# Mutating a minibinder against a BFN domain protein

The target is a BFN domain-containing protein from Micrococcaceae.

Target sequence: MTEPRPVPADDVGDVPLSVLGVRVELPEQHHVILLVDPPGRTMVPLWVGAPEAAAAALALEGVRAPRPLTHELLLAAVDALGAEVVRVRLTEVRDEVVHAELVLSTGARVDARASDAVVVALRADAPVLGSPAVLADAGMPARTGEEDAGQERAVEDFRDFLDTVRPEDFA

Starting binder: SSSELKSMSVEELAEILAELIENIKSEEDAEVAMEIVEELYKRQVGKPGAEEKLEILKEAYTRLETIKARFQLQ

Structure prediction before any mutation:
């Protein structure tokens, strides 16, 4: 009478992604949220605007406003209804845009911009997953980031980083 | 203003940046620091051996942006 319930096809092969951080390309000021797979071999860049990057950066640092901002308010509303965001998924790349969804404890799936989904996941302490399609279409080798990370890792803390900015360094 | 920054030497820009960074008190302080970082970046683009300096400046810009965003929260 009971039959096994298949795993939904769109969740098969999902890869957990860690939010590495936010970067900027100067002088154009193009902002990127960088996601990375567990081995650190594949990076998924999310090209975003400055407000989306700021929201992600604040969420990564655990910084909260005195009153809840939009992503926190969304989570509070979901909680008030007796549900929670259990994970977010980057689902596909369509017309050069990474699409995402929030997966609720009710089983509902809510369409979201990739940047909003990532910020919601950070605020909810929920996993971010990348579909096989997103990894194939938007993934890129993280080896450049790994090999160049030594320059970035020489900067451990904002105060220490700023102490390295000297006039002679730019002469 | 941005036109004033373009007329300043690298030494002047670096000194102002160092003073701002030591005591950032407002969103405006962070914004001015970001403008200085961007100007220093533009002057380093294309110079031989500048790759590490350019990465340092991008990281500084990103960190200052986060500081600016903290002030916007009040």
């Amino acid at each position: 009478m009971t039959e096994p319930r298949p795993v939904p096809a769109d969740d098969v092969g999902d890869v957990p992604l860690s939010v590495l951080g936010v970067r900027v390309e100067l002088p154009e000021q193009h902002h990127v949220i960088l996601l990375v797979d567990p081995p650190g071999r594949t990076m998924v860049p999310l090209w975003v605007g400055a407000p989306e990057a700021a929201a992600a950066a604040l969420a990564l640092e655990g910084v909260r406003a005195p009153r809840p901002l939009t992503h926190e308010l969304l989570l509070a509303a979901v909680d008030a209804l007796g549900a929670e965001v259990v994970r977010v998924r980057l689902t596909e790349v369509r017309d050069e845009v990474v699409h995402a969804e929030l997966v609720l404890s009710t089983g509902a799936r809510v369409d979201a911009r990739a940047s909003d989904a990532v910020v919601v996941a950070l605020r909810a302490d929920a996993p971010v997953l990348g579909s096989p399609a997103v990894l194939a279409d938007a993934g890129m080798p993280a080896r450049t980031g790994e090999e160049d990370a030594g320059q970035e890792r020489a900067v451990e803390d904002f105060r220490d980083f700023l102490d390295t900015v000297r006039p002679e360094d730019f002469a | 203003s941005s036109s004033e920054l373009k007329s300043m030497s690298v030494e002047e820009l670096a000194e102002i940046l160092a003073e701002l960074i030591e005591n950032i008190k407002s969103e405006e302080d962070a914004e001015v620091a970001m403008e200085i970082v961007e100007e220093l970046y533009k002057r380093q683009v294309g110079k031989p051996g500048a790759e590490e300096k350019l990465e340092i400046l991008k990281e500084a810009y990103t960190r200052l942006e986060t500081i600016k965003a903290r002030f916007q929260l009040q």

Every structure and binding effect described here is computed, not measured.

1. The first variant changes binder Lys53 to Met, Tyr61 to His and Thr66 to Lys, all in helix 4. Predicted binding is greatly reduced. Originally, Tyr61 lies against target Val24, Leu26 and Gln29 and hydrogen bonds to Gln29, while Thr66 only grazes the target and Lys53 has no lasting contact. The variant cannot be placed reliably. Losing the tyrosine is a plausible cause, but the mutations are not separated. The starting design remains the current lead.

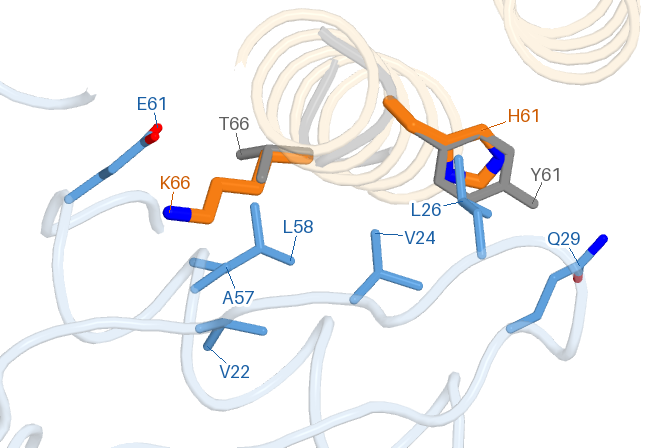
Tyr61 to His and Thr66 to Lys on the earlier pose, with old side chains gray, new ones orange and target residues, including Leu26, Gln29 and Glu61, blue. Here and below, any dashes link polar atoms that lie close in one sampled model; the text goes by what most predictions agree on, which may be fewer bonds.

2. Changing Glu15 to Leu in helix 2 and Lys53 to Ala in helix 4 decreases predicted affinity. Neither binder position holds a steady contact before or after, so the interface does not explain the loss. Neither mutation is kept.

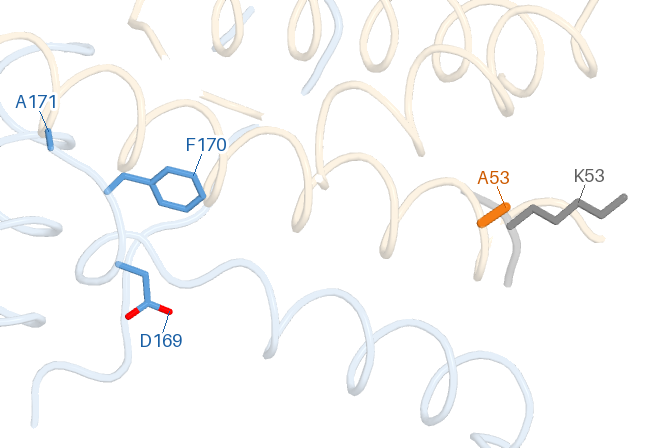
Lys53 to Ala, with target Asp169, Phe170 and Ala171.

3. With Glu59 to Ile and Tyr61 to Arg, the modelled interface deteriorates severely. Binder Glu59 has no stable partner to lose, which directs suspicion to position 61. A flexible, charged arginine is probably a poor substitute for a ring beside target Val24 and Leu26. No dependable pose emerges, and the pair is discarded.

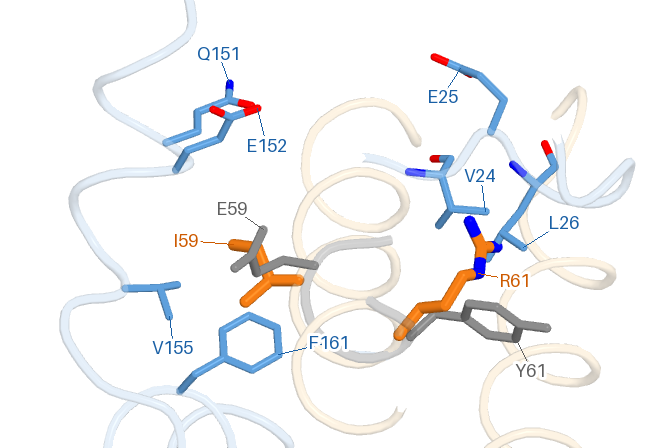
Tyr61 to Arg and Glu59 to Ile on the earlier pose, with target Val24, Leu26 and Val155.

4. The combination of Leu17 to Asn in helix 2 and Glu51 to Tyr in helix 4 is predicted to bind more weakly. Neither original residue engages the target, whereas Asn17 meets target Phe158 and Tyr51 brushes Glu146. These additions do not account for the result, although replacing leucine with a polar residue less suited to helices may unsettle the binder's fold. The current lead stands.

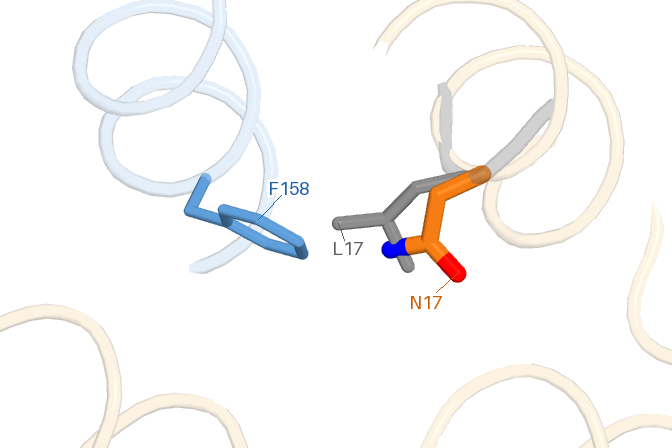
Leu17 to Asn beside target Phe158, with the old binder laid onto the new pose.

5. Leu57 to Ser, Glu65 to Ile and Ala69 to Ser, all in helix 4, are together expected to reduce affinity sharply. In the current lead, Glu65 rests against target His31 and hydrogen bonds to it, Ala69 meets target Leu58, and Leu57 skims Leu26. Isoleucine cannot supply that bond, and the serines replace nonpolar surface. Any of these could matter, and the variant, which has no reliable pose, is dropped.

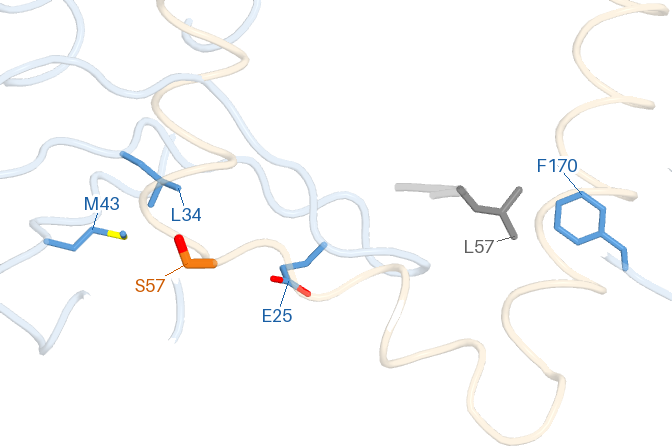
Leu57 to Ser on the earlier pose, with target Glu25, Leu34, Met43 and Phe170.

6. After Ile21 to Gln in helix 2 and Ala60 to Gln in helix 4, predicted binding is essentially unchanged. Both glutamines lie against target Phe158, a new contact for position 21 and a switch from Phe161 for position 60. Binder Leu40 also reaches target Phe170, and Lys53 forms a salt bridge with Asp169. The extra contacts bring no net benefit, perhaps because polar amides suit this aromatic surface poorly. The variant is not adopted.

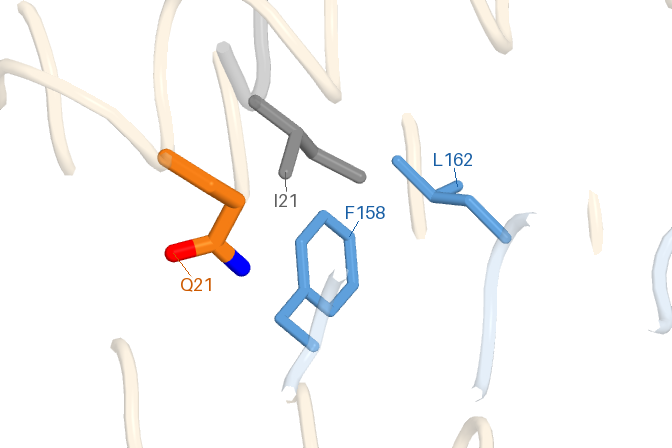
Ile21 to Gln, with target Phe158 and Leu162.

7. Glu59 to Met and Arg70 to Trp, both in helix 4, lower predicted affinity. Trp70 keeps the arginine's contact with target Val63 but loses its salt bridge to Glu61, while Met59 gains target Ala154. The pose shifts, bringing binder Glu11 onto target Pro167 and Leu40 onto Phe170, but also placing binder Glu52 near the similarly charged Asp157. Repulsion or the bulky ring may outweigh the gains, and the current lead is retained.

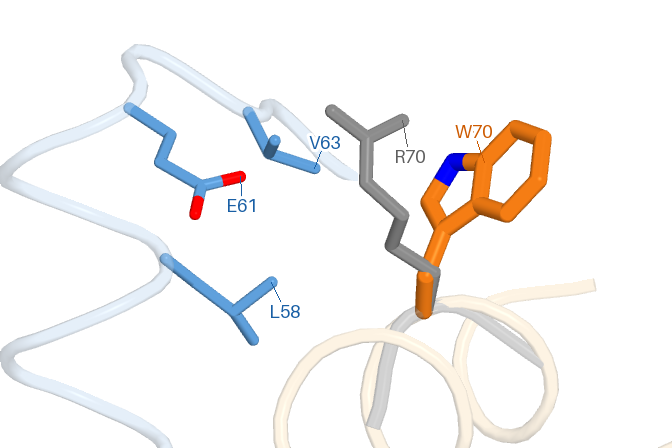
Arg70 to Trp, with target Leu58, Glu61 and Val63.

8. Binder Tyr61 to Met is tested alone, and the variant is predicted to bind far more weakly. It has no trustworthy pose and is set aside. Methionine is hydrophobic but offers neither a flat ring for target Val24 and Leu26 nor a hydroxyl for Gln29. This result isolates the importance of Tyr61 and suggests that its loss also harms the histidine and arginine variants.

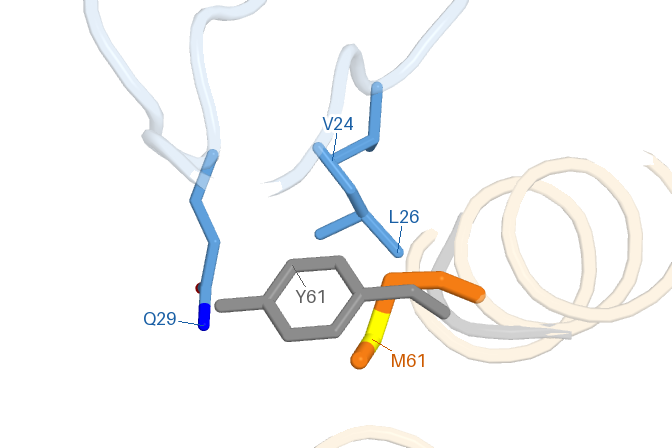
Tyr61 to Met, with target Val24, Leu26 and Gln29.

9. The charge reversal Glu51 to Arg, early in helix 4, reduces predicted binding. The glutamate has no steady target contact, but the arginine sits near target Arg143 in a shifted pose. Repulsion between the positive charges may contribute, despite a new contact between binder Val10 and target Pro167. Glu51 stays.

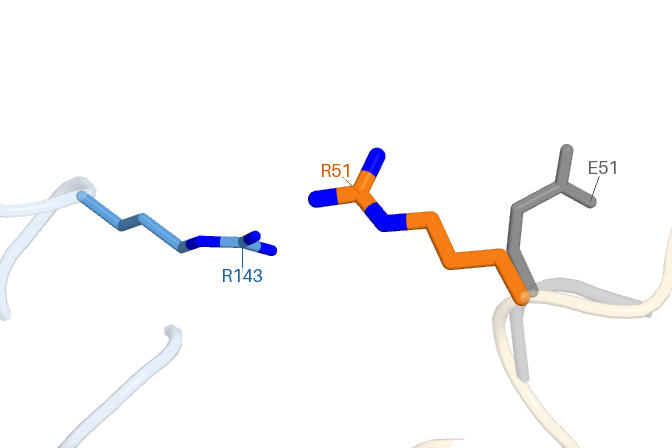
Glu51 to Arg, with target Arg143.

10. Ile56 to Ala and Glu59 to Trp, in helix 4, leave predicted affinity about the same. Alanine still touches target Phe161 as the pose shifts, and tryptophan adds packing against target Val155 and a hydrogen bond to its backbone. A gain at one position might offset a loss at the other, or both might be neutral. Neither is carried forward.

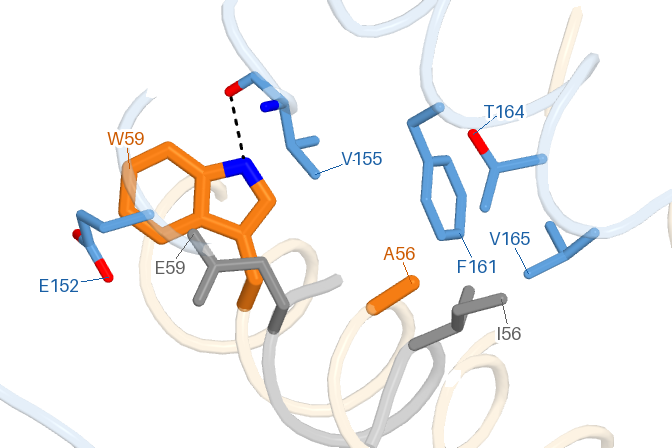
Glu59 to Trp and Ile56 to Ala, with target residues including Val155 and Phe161.

11. This variant combines Gln44 to Phe in helix 3 with Arg63 to Phe and Ile67 to Phe in helix 4, and the modelled interface deteriorates. All three positions previously lack steady contacts. Now Phe44 meets target Phe161 and Phe63 meets Gln151 and Ala154, while Phe67 finds no partner. The binder moves, pairing Lys53 with target Asp169, but separating Lys42 from Pro27 and bringing Glu59 near the negative Asp157. The added aromatic surface apparently fails to repay these costs, and the variant is dropped.

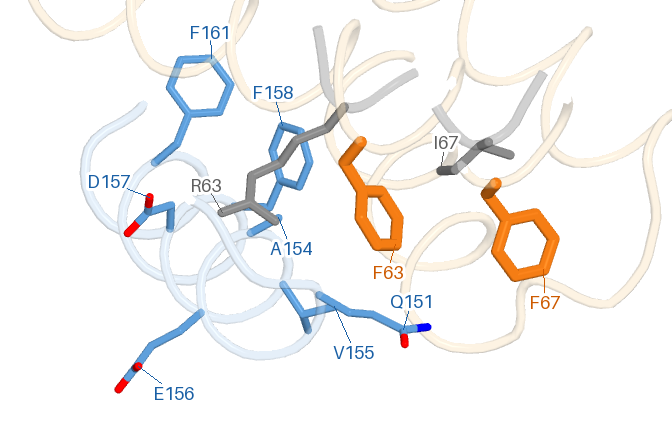
Arg63 to Phe and Ile67 to Phe, with target residues including Gln151, Ala154 and Phe158.

12. On its own, Arg70 to Tyr is expected to reduce affinity. Tyrosine contacts target Val63 and Ala171 but gives up the salt bridge to target Glu61. As with tryptophan, an aromatic ring seems to fit too poorly here to compensate for what arginine provides. The current lead is unchanged.

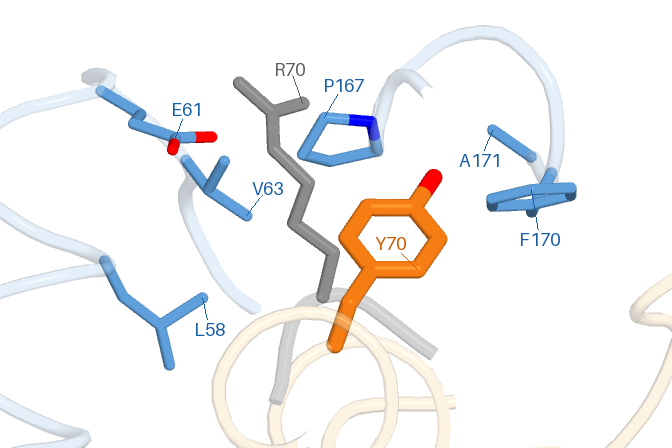
Arg70 to Tyr, with target residues including Glu61, Val63 and Ala171.

13. With Glu38 to Asp in helix 3, predicted affinity decreases. The charge is conserved, but the shorter side chain loses the hydrogen bond to target Gln29 and only grazes Leu26, Pro27 and Gln29. New contacts from binder Tyr41 to Pro27 and Arg63 to Val155 do not compensate. Position 38 probably needs enough reach to engage this patch, and the mutation is not kept.

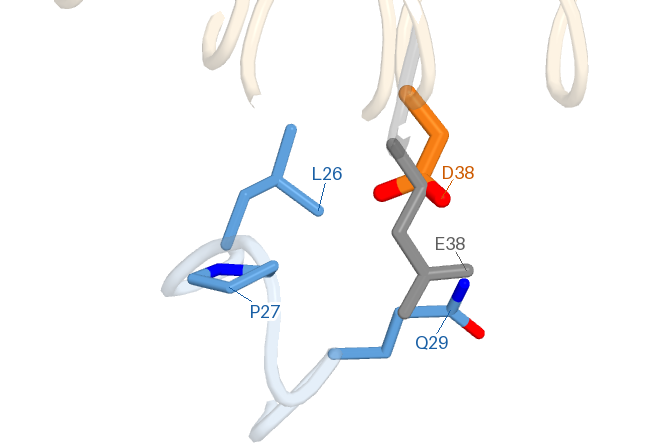
Glu38 to Asp, with target Leu26, Pro27 and Gln29.

14. Pairing Glu38 to Arg with Glu65 to Asp greatly reduces predicted binding. The two binder glutamates hydrogen bond to target Gln29 and His31, respectively. Reversing one charge and shortening the other side chain could disrupt both bonds, but without a reliable pose this remains an inference. Both glutamates stay in the current lead.

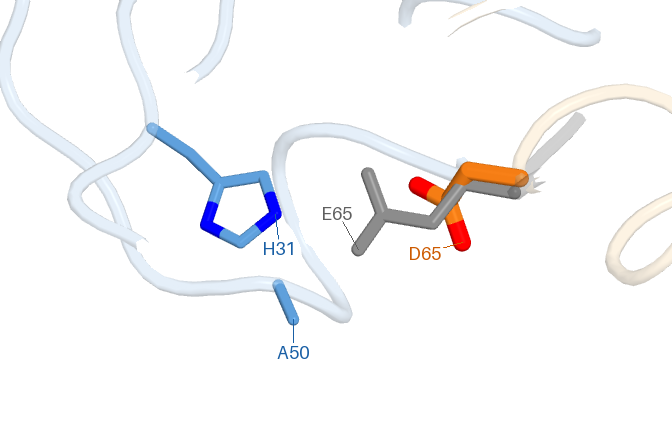
Glu65 to Asp on the earlier pose, with target His31 and Ala50.

15. With Lys58 to Thr in helix 4, predicted affinity increases. Lysine's salt bridge to target Glu25 and contact with Leu26 give way to threonine packing against Arg23. In the shifted pose, binder Glu55 forms a salt bridge with Arg23, Thr62 hydrogen bonds to the Val24 backbone, and Tyr41 takes over from Lys42 against Pro27. The smaller residue appears to let the helix settle against the target strand. This variant becomes the current lead.

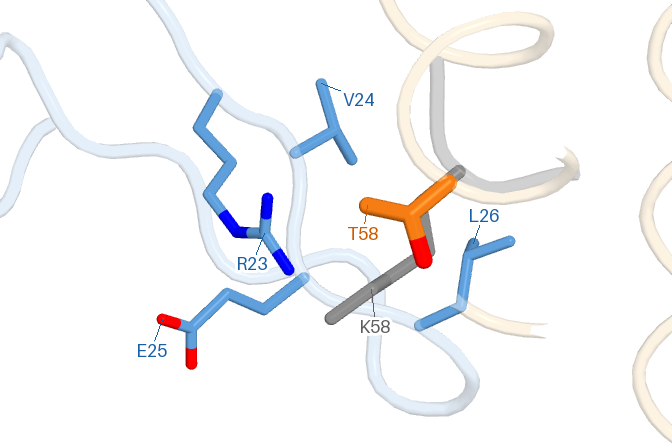
Lys58 to Thr, with target Arg23, Val24, Glu25 and Leu26.

16. Adding Glu59 to Leu and Arg70 to Ile gives a variant predicted to bind more tightly. Position 59 touches the target only lightly before and after. Ile70 loses the salt bridge to target Glu61 but contacts Leu58 as well as Val63, suggesting that a compact aliphatic group fits this patch better than the rings do. Elsewhere, binder Ala14 meets target Val165, Leu17 meets Leu162, and Lys47 hydrogen bonds to the Ala171 backbone. Neither mutation can be credited alone, and both enter the current lead.

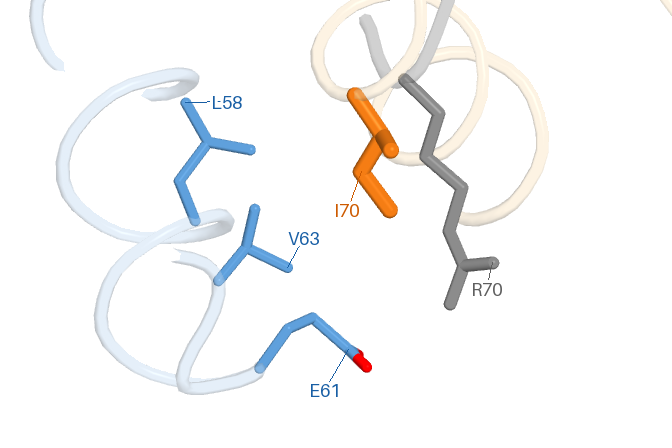
Arg70 to Ile, with target Leu58, Glu61 and Val63.

17. Glu52 to Ala, in helix 4, leaves predicted binding about unchanged. It removes a negative charge near target Asp157, while binder Leu59 gains target Ala154 and Ala14 loses Val165. The repulsion may cost little, as is common for charges exposed to water. The current lead keeps Glu52.

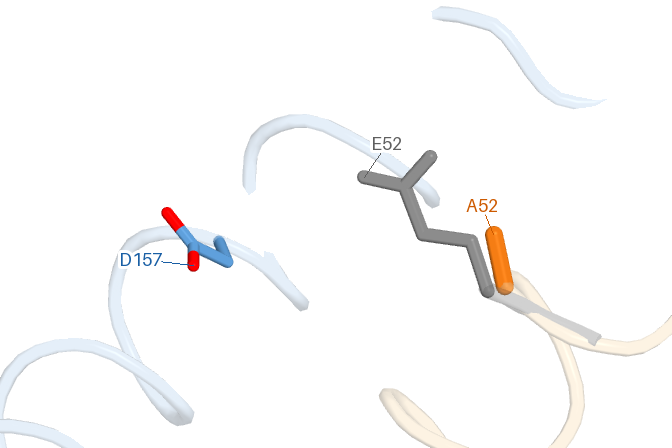
Glu52 to Ala, with target Asp157.

18. Glu38 to Leu in helix 3, with Ile56 to Leu and Phe71 to Tyr in helix 4, is expected to enhance affinity. Leu38 exchanges the hydrogen bond to target Gln29 for nonpolar packing against Pro27, which aspartate hardly reaches. Position 56 moves from target Asp157 and Phe158 to Phe161, and position 71 still has no steady contact. Binder Lys42 regains Pro27, while Ala14 loses Val165. Better hydrophobic matching by the leucines is plausible, though not isolated. All three mutations are kept.

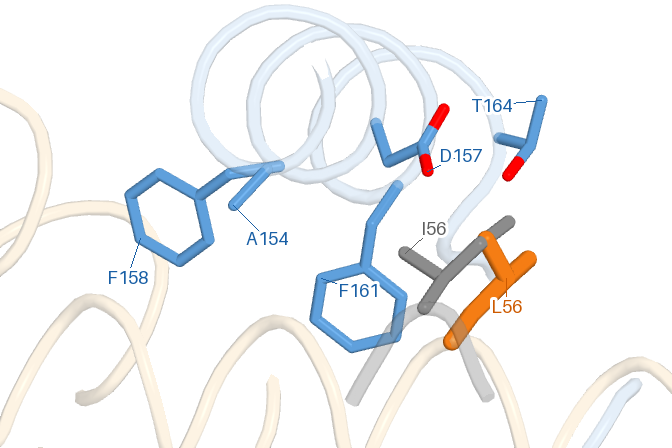
Ile56 to Leu, with target residues including Asp157, Phe158 and Phe161.

The best design overall carries Glu38 to Leu, Ile56 to Leu, Lys58 to Thr, Glu59 to Leu, Arg70 to Ile and Phe71 to Tyr. Its predicted binding is greatly improved over the start, and its interface is modelled with confidence.

Final binder: SSSELKSMSVEELAEILAELIENIKSEEDAEVAMEIVLELYKRQVGKPGAEEKLELLTLAYTRLETIKAIYQLQ

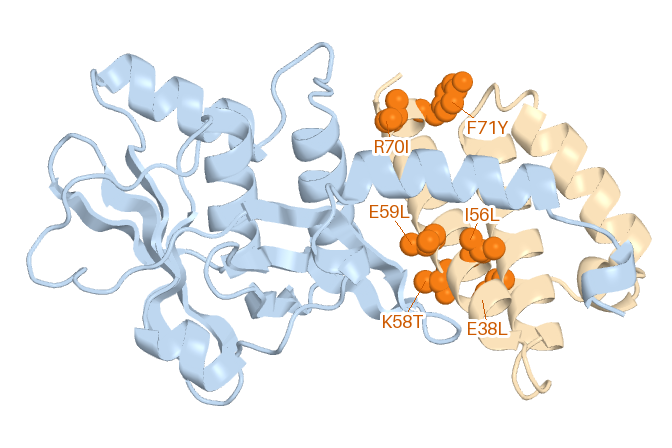
The final complex, with the target pale blue, the binder pale orange and side chains that differ from the start as orange spheres.

The predictions favor an interface built around binder helix 4. The clearest requirement is Tyr61, with its ring against target Val24 and Leu26 and its hydrogen bond to Gln29. A small threonine at binder position 58 is also favored, accompanied by bonds from Glu55 to target Arg23 and from Thr62 to the Val24 backbone. Glu65 appears worth keeping opposite target His31, although it is only changed in combination.

Around this center, the models favor mostly aliphatic side chains on nonpolar patches: binder Leu38 on target Pro27; Ala69, Ile70 and Leu73 around target Leu58 and Val63; and Ile21, Leu40, Leu56 and Leu57 across target Phe158, Phe161 and Phe170. These preferences rest on contacts and combined mutations. The predictions argue against replacing binder Tyr61, shortening position 38 to aspartate, placing aromatic rings at position 70, or putting a positive charge at position 51 near target Arg143. Extra contacts alone do not ensure higher predicted affinity, and a salt bridge can be given up when the surrounding fit improves.